# Designing a minibinder against a DUF5675 family protein

The target is a DUF5675 family protein from Limnobacter.

Target sequence: MTEGYIIYVNRRWQTSESTISDFYIEGTDLKGYVLEEKGPSSAQARMQLRIPVGEYNLVWHRGGRFGKQVPKLFNAQVSPGRLILIHPGNDAKDTEGCLIVGQSRKVNRVEGSKLKFDQLMKLLEPTDLSKSKLIISEDFQ

Starting design: NKKKAIKKVNKLKKMIKKLKKKYKKAKNLSENQKKQNKLQMKYVYADLKKKVEKLKKASEEGNEEEFDKLEDELDDFEAFLDELFEEAEEEEQ

Backbone model:
Amino acid sequence: MTEGYIIYVNRRWQTSESTISDFYIEGTDLKGYVLEEKGPSSAQARMQLRIPVGEYNLVWHRGGRFGKQVPKLFNAQVSPGRLILIHPGNDAKDTEGCLIVGQSRKVNRVEGSKLKFDQLMKLLEPTDLSKSKLIISEDFQ
Amino acid sequence: NKKKAIKKVNKLKKMIKKLKKKYKKAKNLSENQKKQNKLQMKYVYADLKKKVEKLKKASEEGNEEEFDKLEDELDDFEAFLDELFEEAEEEEQ
């Protein structure tokens, strides 16, 4: 707990338009859903495809249009310059490669995104985010 | 186009160096922010090295399409560094 959190994102559902995961954070009651781009997975920029499974580092991203800091994912395959962020949103068109968190899911969308995002930020903001990890796995139906 | 790519790579290397100096001089950064910057810059530099390696390979193989794509990626990389500079300047306030 003192070192950071591990966010587990497990891809469960996919369509030709999007990917939806459940997520939970080890050692907490915080859980929900994540909406991403469609598959197949790719580390390549500008493909409109979800990022590869694996372990990701997290840092705060403060530049840009969100008015406040949001988490940014990166690892050896997916550069920080890919700007893969966690942020609120509604449907697959809003992802732009990012991870959109939500309270509940529907086909190609998540709902309650702002509330879930705010819950996540409340948990992460007092921590050294660089000590946290996000792990993406797949277990599709 | 090889000469232009080398100039761009050298510019990007200089930008990374300047950004590292800016993070080092910033007196308002917490220890967590310093660790975050250090971690991110490690991957930023590693990404540039990989792009340079790929540019060399594309040039040697005469793969003009891949070379042009990589040059576009260098432009994206520059835009990303500009964003980091802007972020760093806001934190100095």

Every structure and binding effect described here is a computer prediction, with nothing measured.

## The binder's second and third helices

Q: Binder Gln36, on the second helix, rests against the target's Val59 and Trp60 and hydrogen bonds to the Trp60 backbone. What does Q36N do?

A: Predicted binding is greatly reduced. Asn36 keeps Val59 but leaves Trp60, bonding to the target's Ser130 backbone instead. The shorter side chain probably cannot reach the original partner.

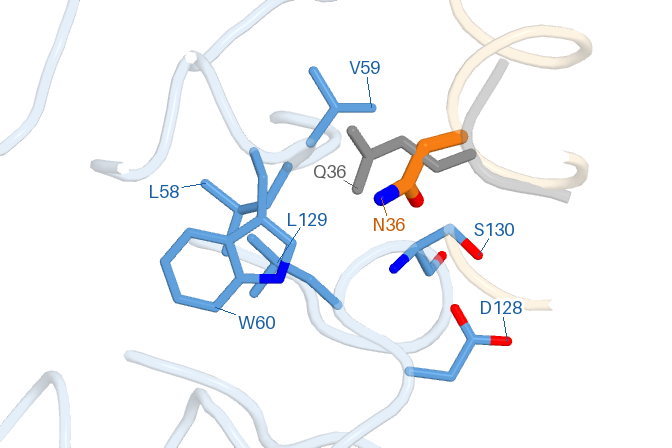
Q36N near target Val59, Trp60 and Ser130, with the old side chain gray, the new one orange and target residues blue. In every panel, a dashed line is a polar contact in that particular model; a bond that most other predictions lack is treated as absent in the text.

Q: Binder Tyr43 hydrogen bonds to target Asn57 and lies against Phe74, Asn75, Ala76 and Pro80. On the third helix, binder Phe80 touches target Pro80, Gly81 and Leu83. How do Y43L and F80Y fare together?

A: They score far below the baseline, the best design so far, and the binder cannot be placed reliably. Leucine lacks tyrosine's ring and hydroxyl, while Tyr80 brings a hydroxyl to a largely nonpolar patch. Either could be responsible.

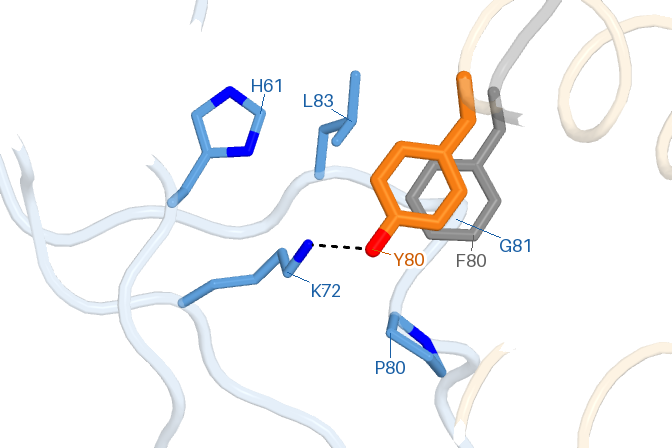
F80Y beside target Pro80, Gly81 and Leu83.

Q: Binder Asp72, on the third helix, has no lasting contact with the target. What follows from D72M?

A: Predicted binding is essentially unchanged, and the baseline stays. Met72 just grazes target Arg46, while binder Glu87 loses its hold on target Arg62.

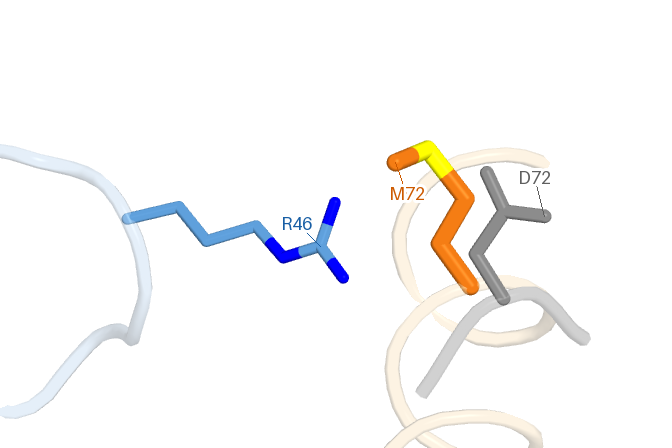
D72M beside target Arg46.

Q: Binder Asn32 leans on target Asp128, and binder Asp47 hydrogen bonds to target Ser79. What if N32Q and D47E lengthen both?

A: Computed binding goes down sharply, leaving no dependable model of the complex. An extra methylene may push a polar group past its partner, but this step cannot say at which position.

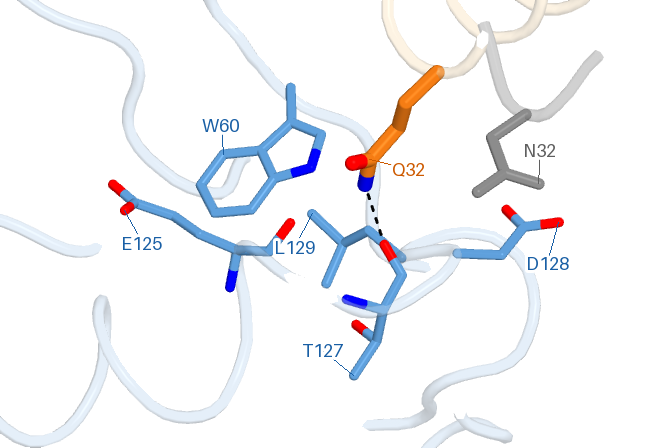
N32Q near target Thr127 and Asp128.

Q: Binder Gln40 hydrogen bonds to target Lys72 and touches target Pro80. What is the effect of Q40W?

A: The substitution is predicted to weaken binding greatly, and the binder's placement becomes uncertain. Tryptophan cannot accept the lysine's hydrogen bond as glutamine does, and it may also be too bulky.

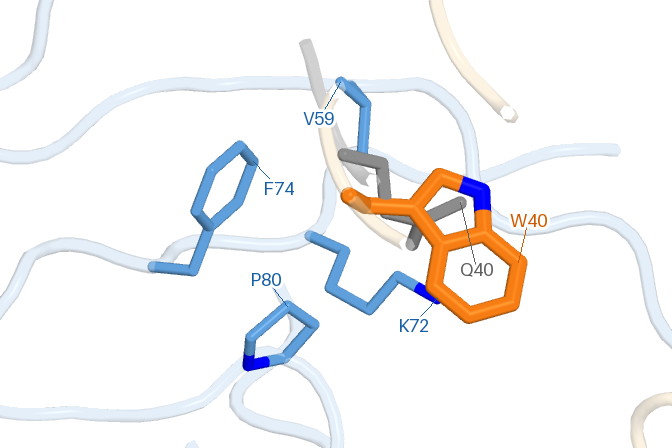
Q40W among target Val59, Lys72, Phe74 and Pro80.

## Around the target's Val59, Arg62 and Asp128

Q: Back at binder Gln36, which bonds to the target's Trp60 backbone, what does Q36W do?

A: It scores far below the baseline, with no trustworthy binding position. Given the asparagine result, this site seems to need a slender polar side chain of about glutamine's length.

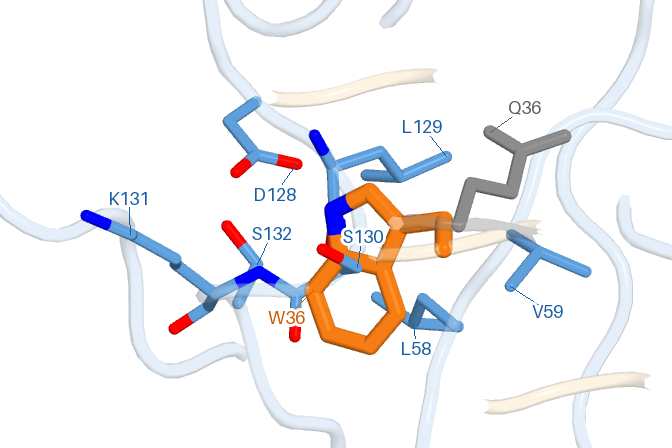
Q36W laid onto the earlier design's pose, near target Val59, Asp128 and Ser130.

Q: Q36E swaps that same amide, beside target Val59 and Trp60, for a carboxylate. How does the prediction respond?

A: Predicted binding is improved, and this becomes the baseline. Glu36 keeps glutamine's contacts, including the backbone bond, and adds a salt bridge to target Arg62. Binder Gln33 now touches Arg62, and binder Lys35 pairs with target Asp128. Equal reach with an added charge probably explains the gain, even though Glu36 sits near the like-charged Asp128 and binder Glu87 loses its bond to the Arg62 backbone.

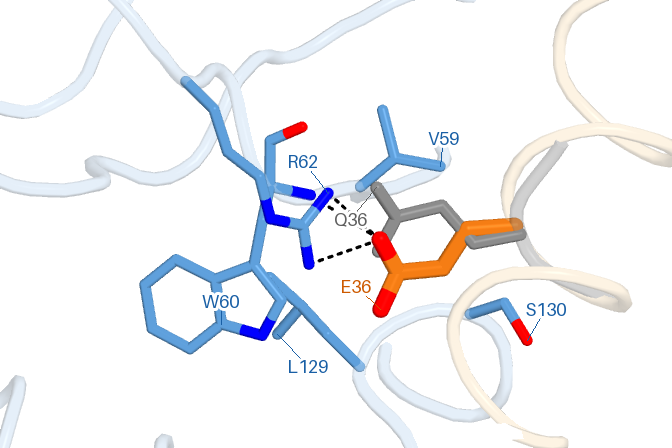
Q36E with target Val59, Trp60 and Arg62.

Q: Binder Lys35 pairs with target Asp128 and lies near Lys131, while binder Leu39 nestles against target Asn57, Phe74 and Ser130. What comes of K35E with L39N?

A: Computed binding drops steeply, and no convincing complex emerges. Glu35 would face another acid, and Asn39 would put a polar group against an aromatic ring. Both are plausible causes.

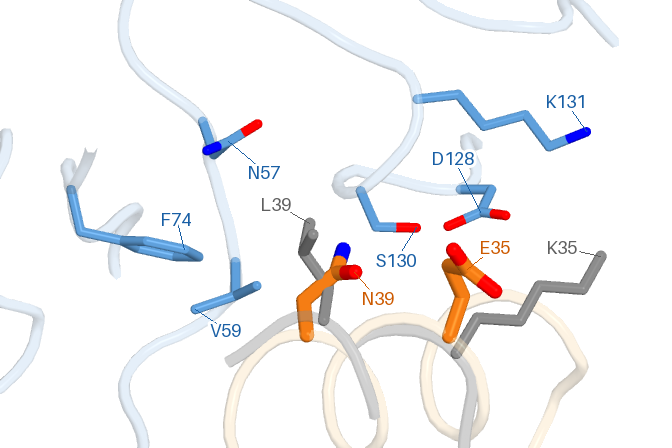
K35E and L39N laid onto the earlier design's pose, near target Asn57, Phe74, Asp128 and Lys131.

Q: What about L39W alone, replacing the leucine that touches target Asn57, Phe74 and Ser130?

A: Predicted binding is reduced. Trp39 keeps those contacts and adds target Val59, and binder Gln40 gains Val59 and Phe74. However, binder Asn32 leaves target Asp128, and binder Asp47 loses its bond to target Ser79. The large ring may disturb how the helix sits, so broader contact need not mean a better fit.

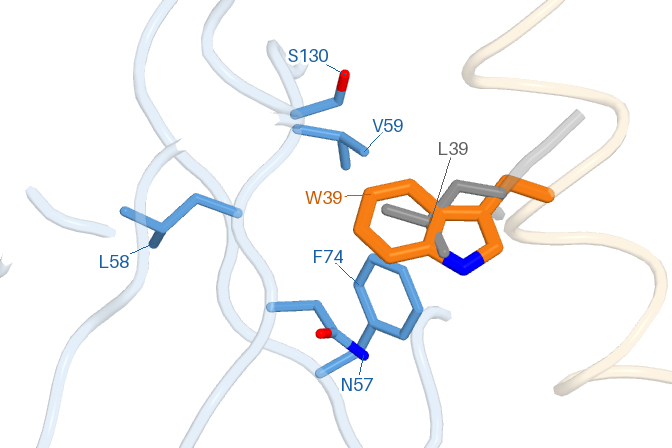
L39W with target Asn57, Val59, Phe74 and Ser130.

Q: Binder Lys35 forms a salt bridge with target Asp128, and binder Asp72 has no steady partner. How does K35R with D72M compare?

A: The pair scores above the baseline, and both substitutions are carried forward. Arg35 keeps the salt bridge, still near target Lys131, and Met72 settles against target Arg46. Binder Glu91 regains a salt bridge to target Arg62, while binder Leu39 leaves target Ser130. D72M made little difference on the earlier baseline, which hints at arginine's broader charged group, but K35R is not tested alone.

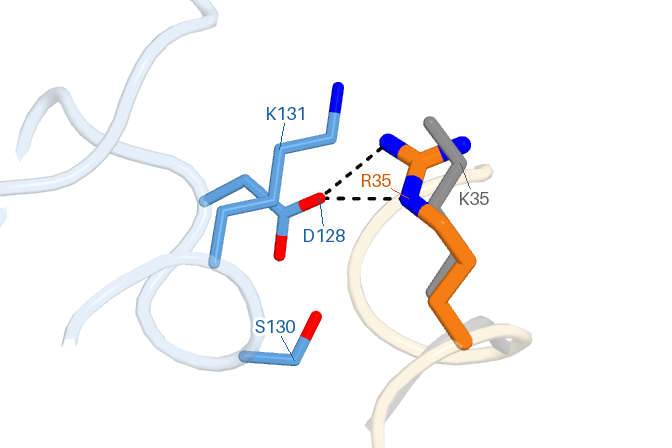
K35R near target Asp128, Ser130 and Lys131.

## The target's Pro80 patch and Asp128 loop

Q: Binder Gln40 still bonds to target Lys72 and touches Pro80. What happens with Q40V?

A: Computed binding goes down. Val40 meets target Val59, Phe74 and Pro80 but cannot bond to Lys72. Binder Glu36 also loses its bond to the target's Trp60 backbone, and binder Val44 leaves Pro80. As with tryptophan, nonpolar surface seems a poor trade for the amide.

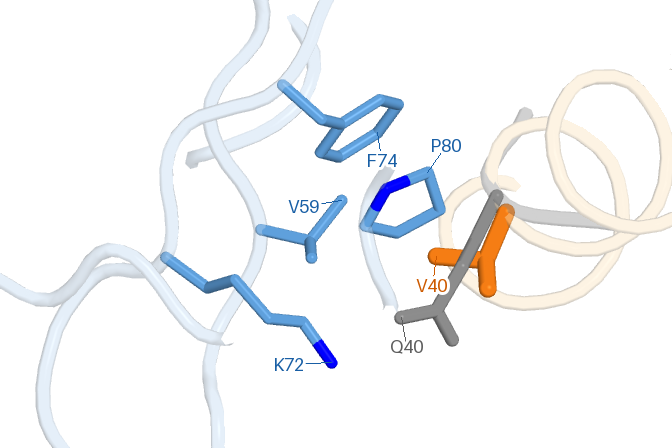
Q40V among target Val59, Lys72, Phe74 and Pro80.

Q: Binder Asn32 rests on target Asp128. What does N32Y change?

A: Predicted binding stays about level, so the baseline keeps asparagine. Tyr32 touches target Thr127 as well as Asp128, apparently to little benefit.

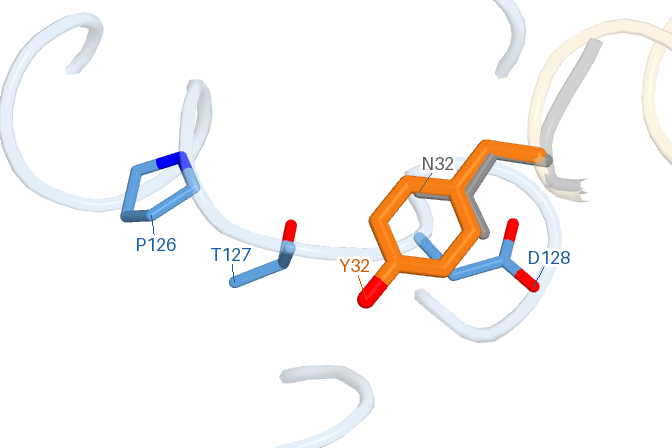
N32Y near target Pro126, Thr127 and Asp128.

## Binder position 36 and other contact sites

Q: Binder Glu36 links target Trp60 and Arg62, and binder Val44 touches target Pro80. What do E36Q and V44A do together?

A: They are predicted to weaken binding. Gln36 keeps Val59 and Trp60 but has no salt bridge, and Ala44 only brushes Pro80. Binder Asp47, Phe80 and Glu87 lose contacts with target Ser79, Leu83 and Arg62, respectively. Undoing Q36E could account for the decline, so alanine's share is unclear.

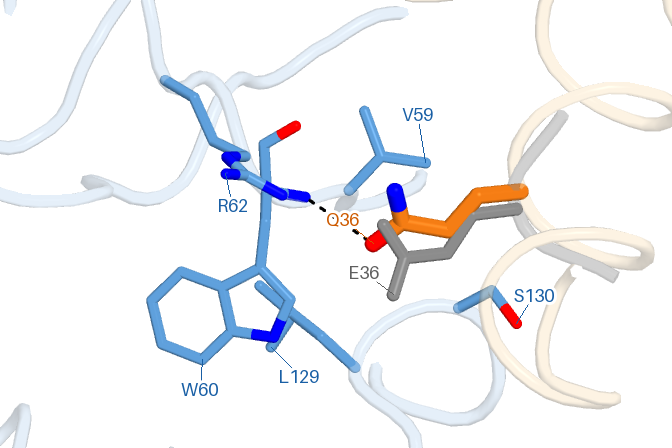
E36Q with target Val59, Trp60 and Arg62.

Q: Binder Glu36 and Glu91 both form salt bridges with target Arg62. Where does E36Q with E91L land?

A: It scores below the baseline. Both salt bridges disappear, Leu91 finds no stable partner, and binder Met72 slips off target Arg46. Arg62 appears to favor acidic neighbors, though Glu91's own contribution is not isolated.

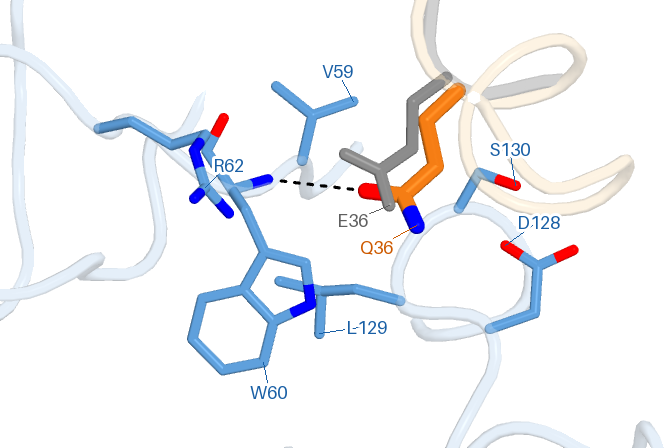
E36Q near target Trp60, Arg62 and Asp128.

Q: Binder Glu36 pairs with target Arg62, and binder Gln40 bonds to target Lys72. What results from E36Q with Q40V?

A: Predicted binding is greatly reduced, more than with Q40V alone. Both polar links are gone. Val40 touches target Val59 and Phe74, but neither it nor binder Val44 reaches Pro80. The two losses seem to compound.

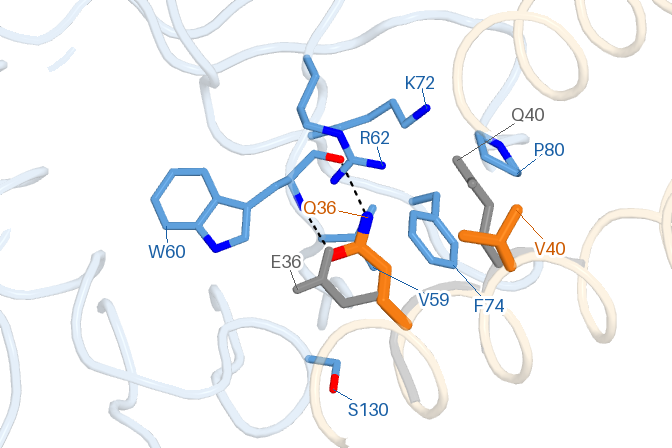
E36Q and Q40V near target Trp60, Arg62, Lys72 and Phe74.

Q: Binder Glu36 engages target Val59, Trp60 and Arg62, while binder Asp76 forms a salt bridge with target Arg46. What of E36P with D76M?

A: Computed binding falls far, and the binder has no reliable placement. Each substitution removes an acid facing an arginine, and proline may also distort the helix. Their effects cannot be separated.

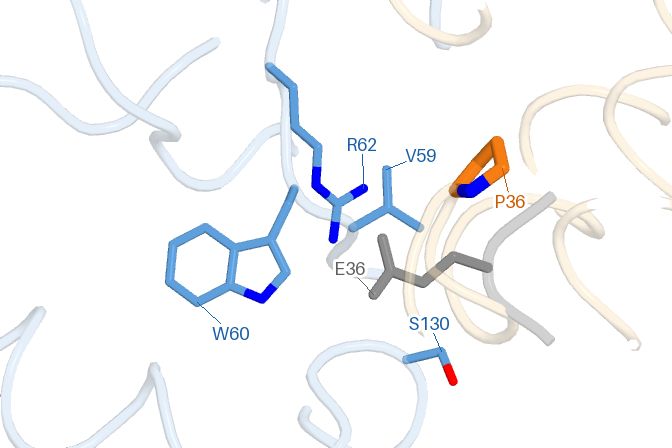
E36P laid onto the earlier design's pose, near target Val59, Trp60 and Arg62.

## The rim of the interface

Q: What does N32S do where binder Asn32 meets target Asp128?

A: Predicted binding is about the same, and the baseline stands. Ser32 keeps the contact. Since both serine and tyrosine are tolerated, the earlier loss with N32Q and D47E more likely stems from position 47, though that remains an inference.

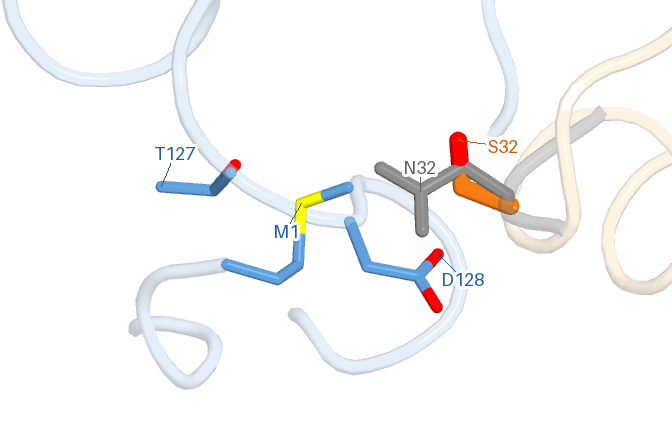
N32S near target Thr127 and Asp128.

Q: Binder Lys54, on the second helix, has no steady target contact, and binder Glu83, on the third, only skims target His61 and Leu83. What do K54R and E83G bring?

A: The pair scores far below the baseline, and the binder shifts on the target. Arg54 grazes target Glu17, Gly83 has no lasting contact, and binder Val44 leaves target Pro80. These contacts hardly explain so large a loss, but glycine may loosen the helix.

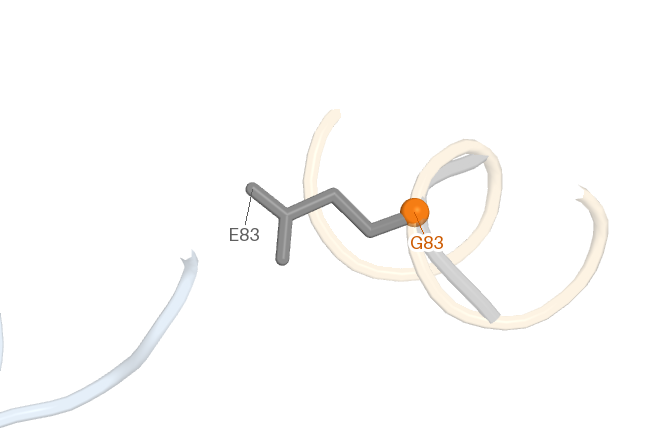
E83G, with the old binder laid onto the new pose and no target residue close enough to draw.

## What this target asks of a binder

The best design carries K35R, Q36E and D72M. It scores far above the starting design, and its interface is predicted with confidence.

Final design: NKKKAIKKVNKLKKMIKKLKKKYKKAKNLSENQKRENKLQMKYVYADLKKKVEKLKKASEEGNEEEFDKLEMELDDFEAFLDELFEEAEEEEQ

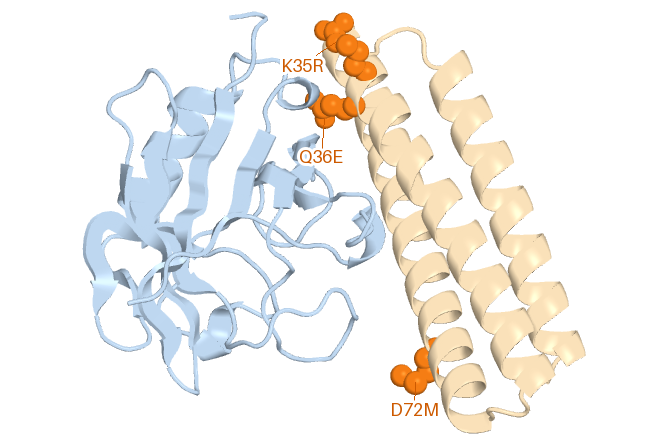
The final complex, with the target pale blue, the binder pale orange and side chains that differ from the start as orange spheres.

The predictions favor a binder whose second helix carries most of the interface. The clearest preference is glutamate at position 36, which reaches both the target's Trp60 backbone and Arg62. Position 40 does best with glutamine, bonding to target Lys72, and position 39 with leucine, against target Asn57 and Phe74. A positive side chain at 35 suits target Asp128, while position 32 tolerates varied sizes.

Other support comes from binder Tyr43, Val44 and Phe80 around target Pro80, binder Asp47 at target Ser79, binder Met72 and Asp76 at target Arg46, and binder Glu87 and Glu91 at target Arg62. These positions are changed only in pairs, apart from 72, or not at all, so their individual preferences are less certain.

The predictions argue against tryptophan at binder positions 36, 39 and 40, against shortening or neutralizing Glu36, and against trading Gln40's hydrogen bond for nonpolar contact. Proline and glycine within the helices also warrant caution, although each appears only alongside another substitution.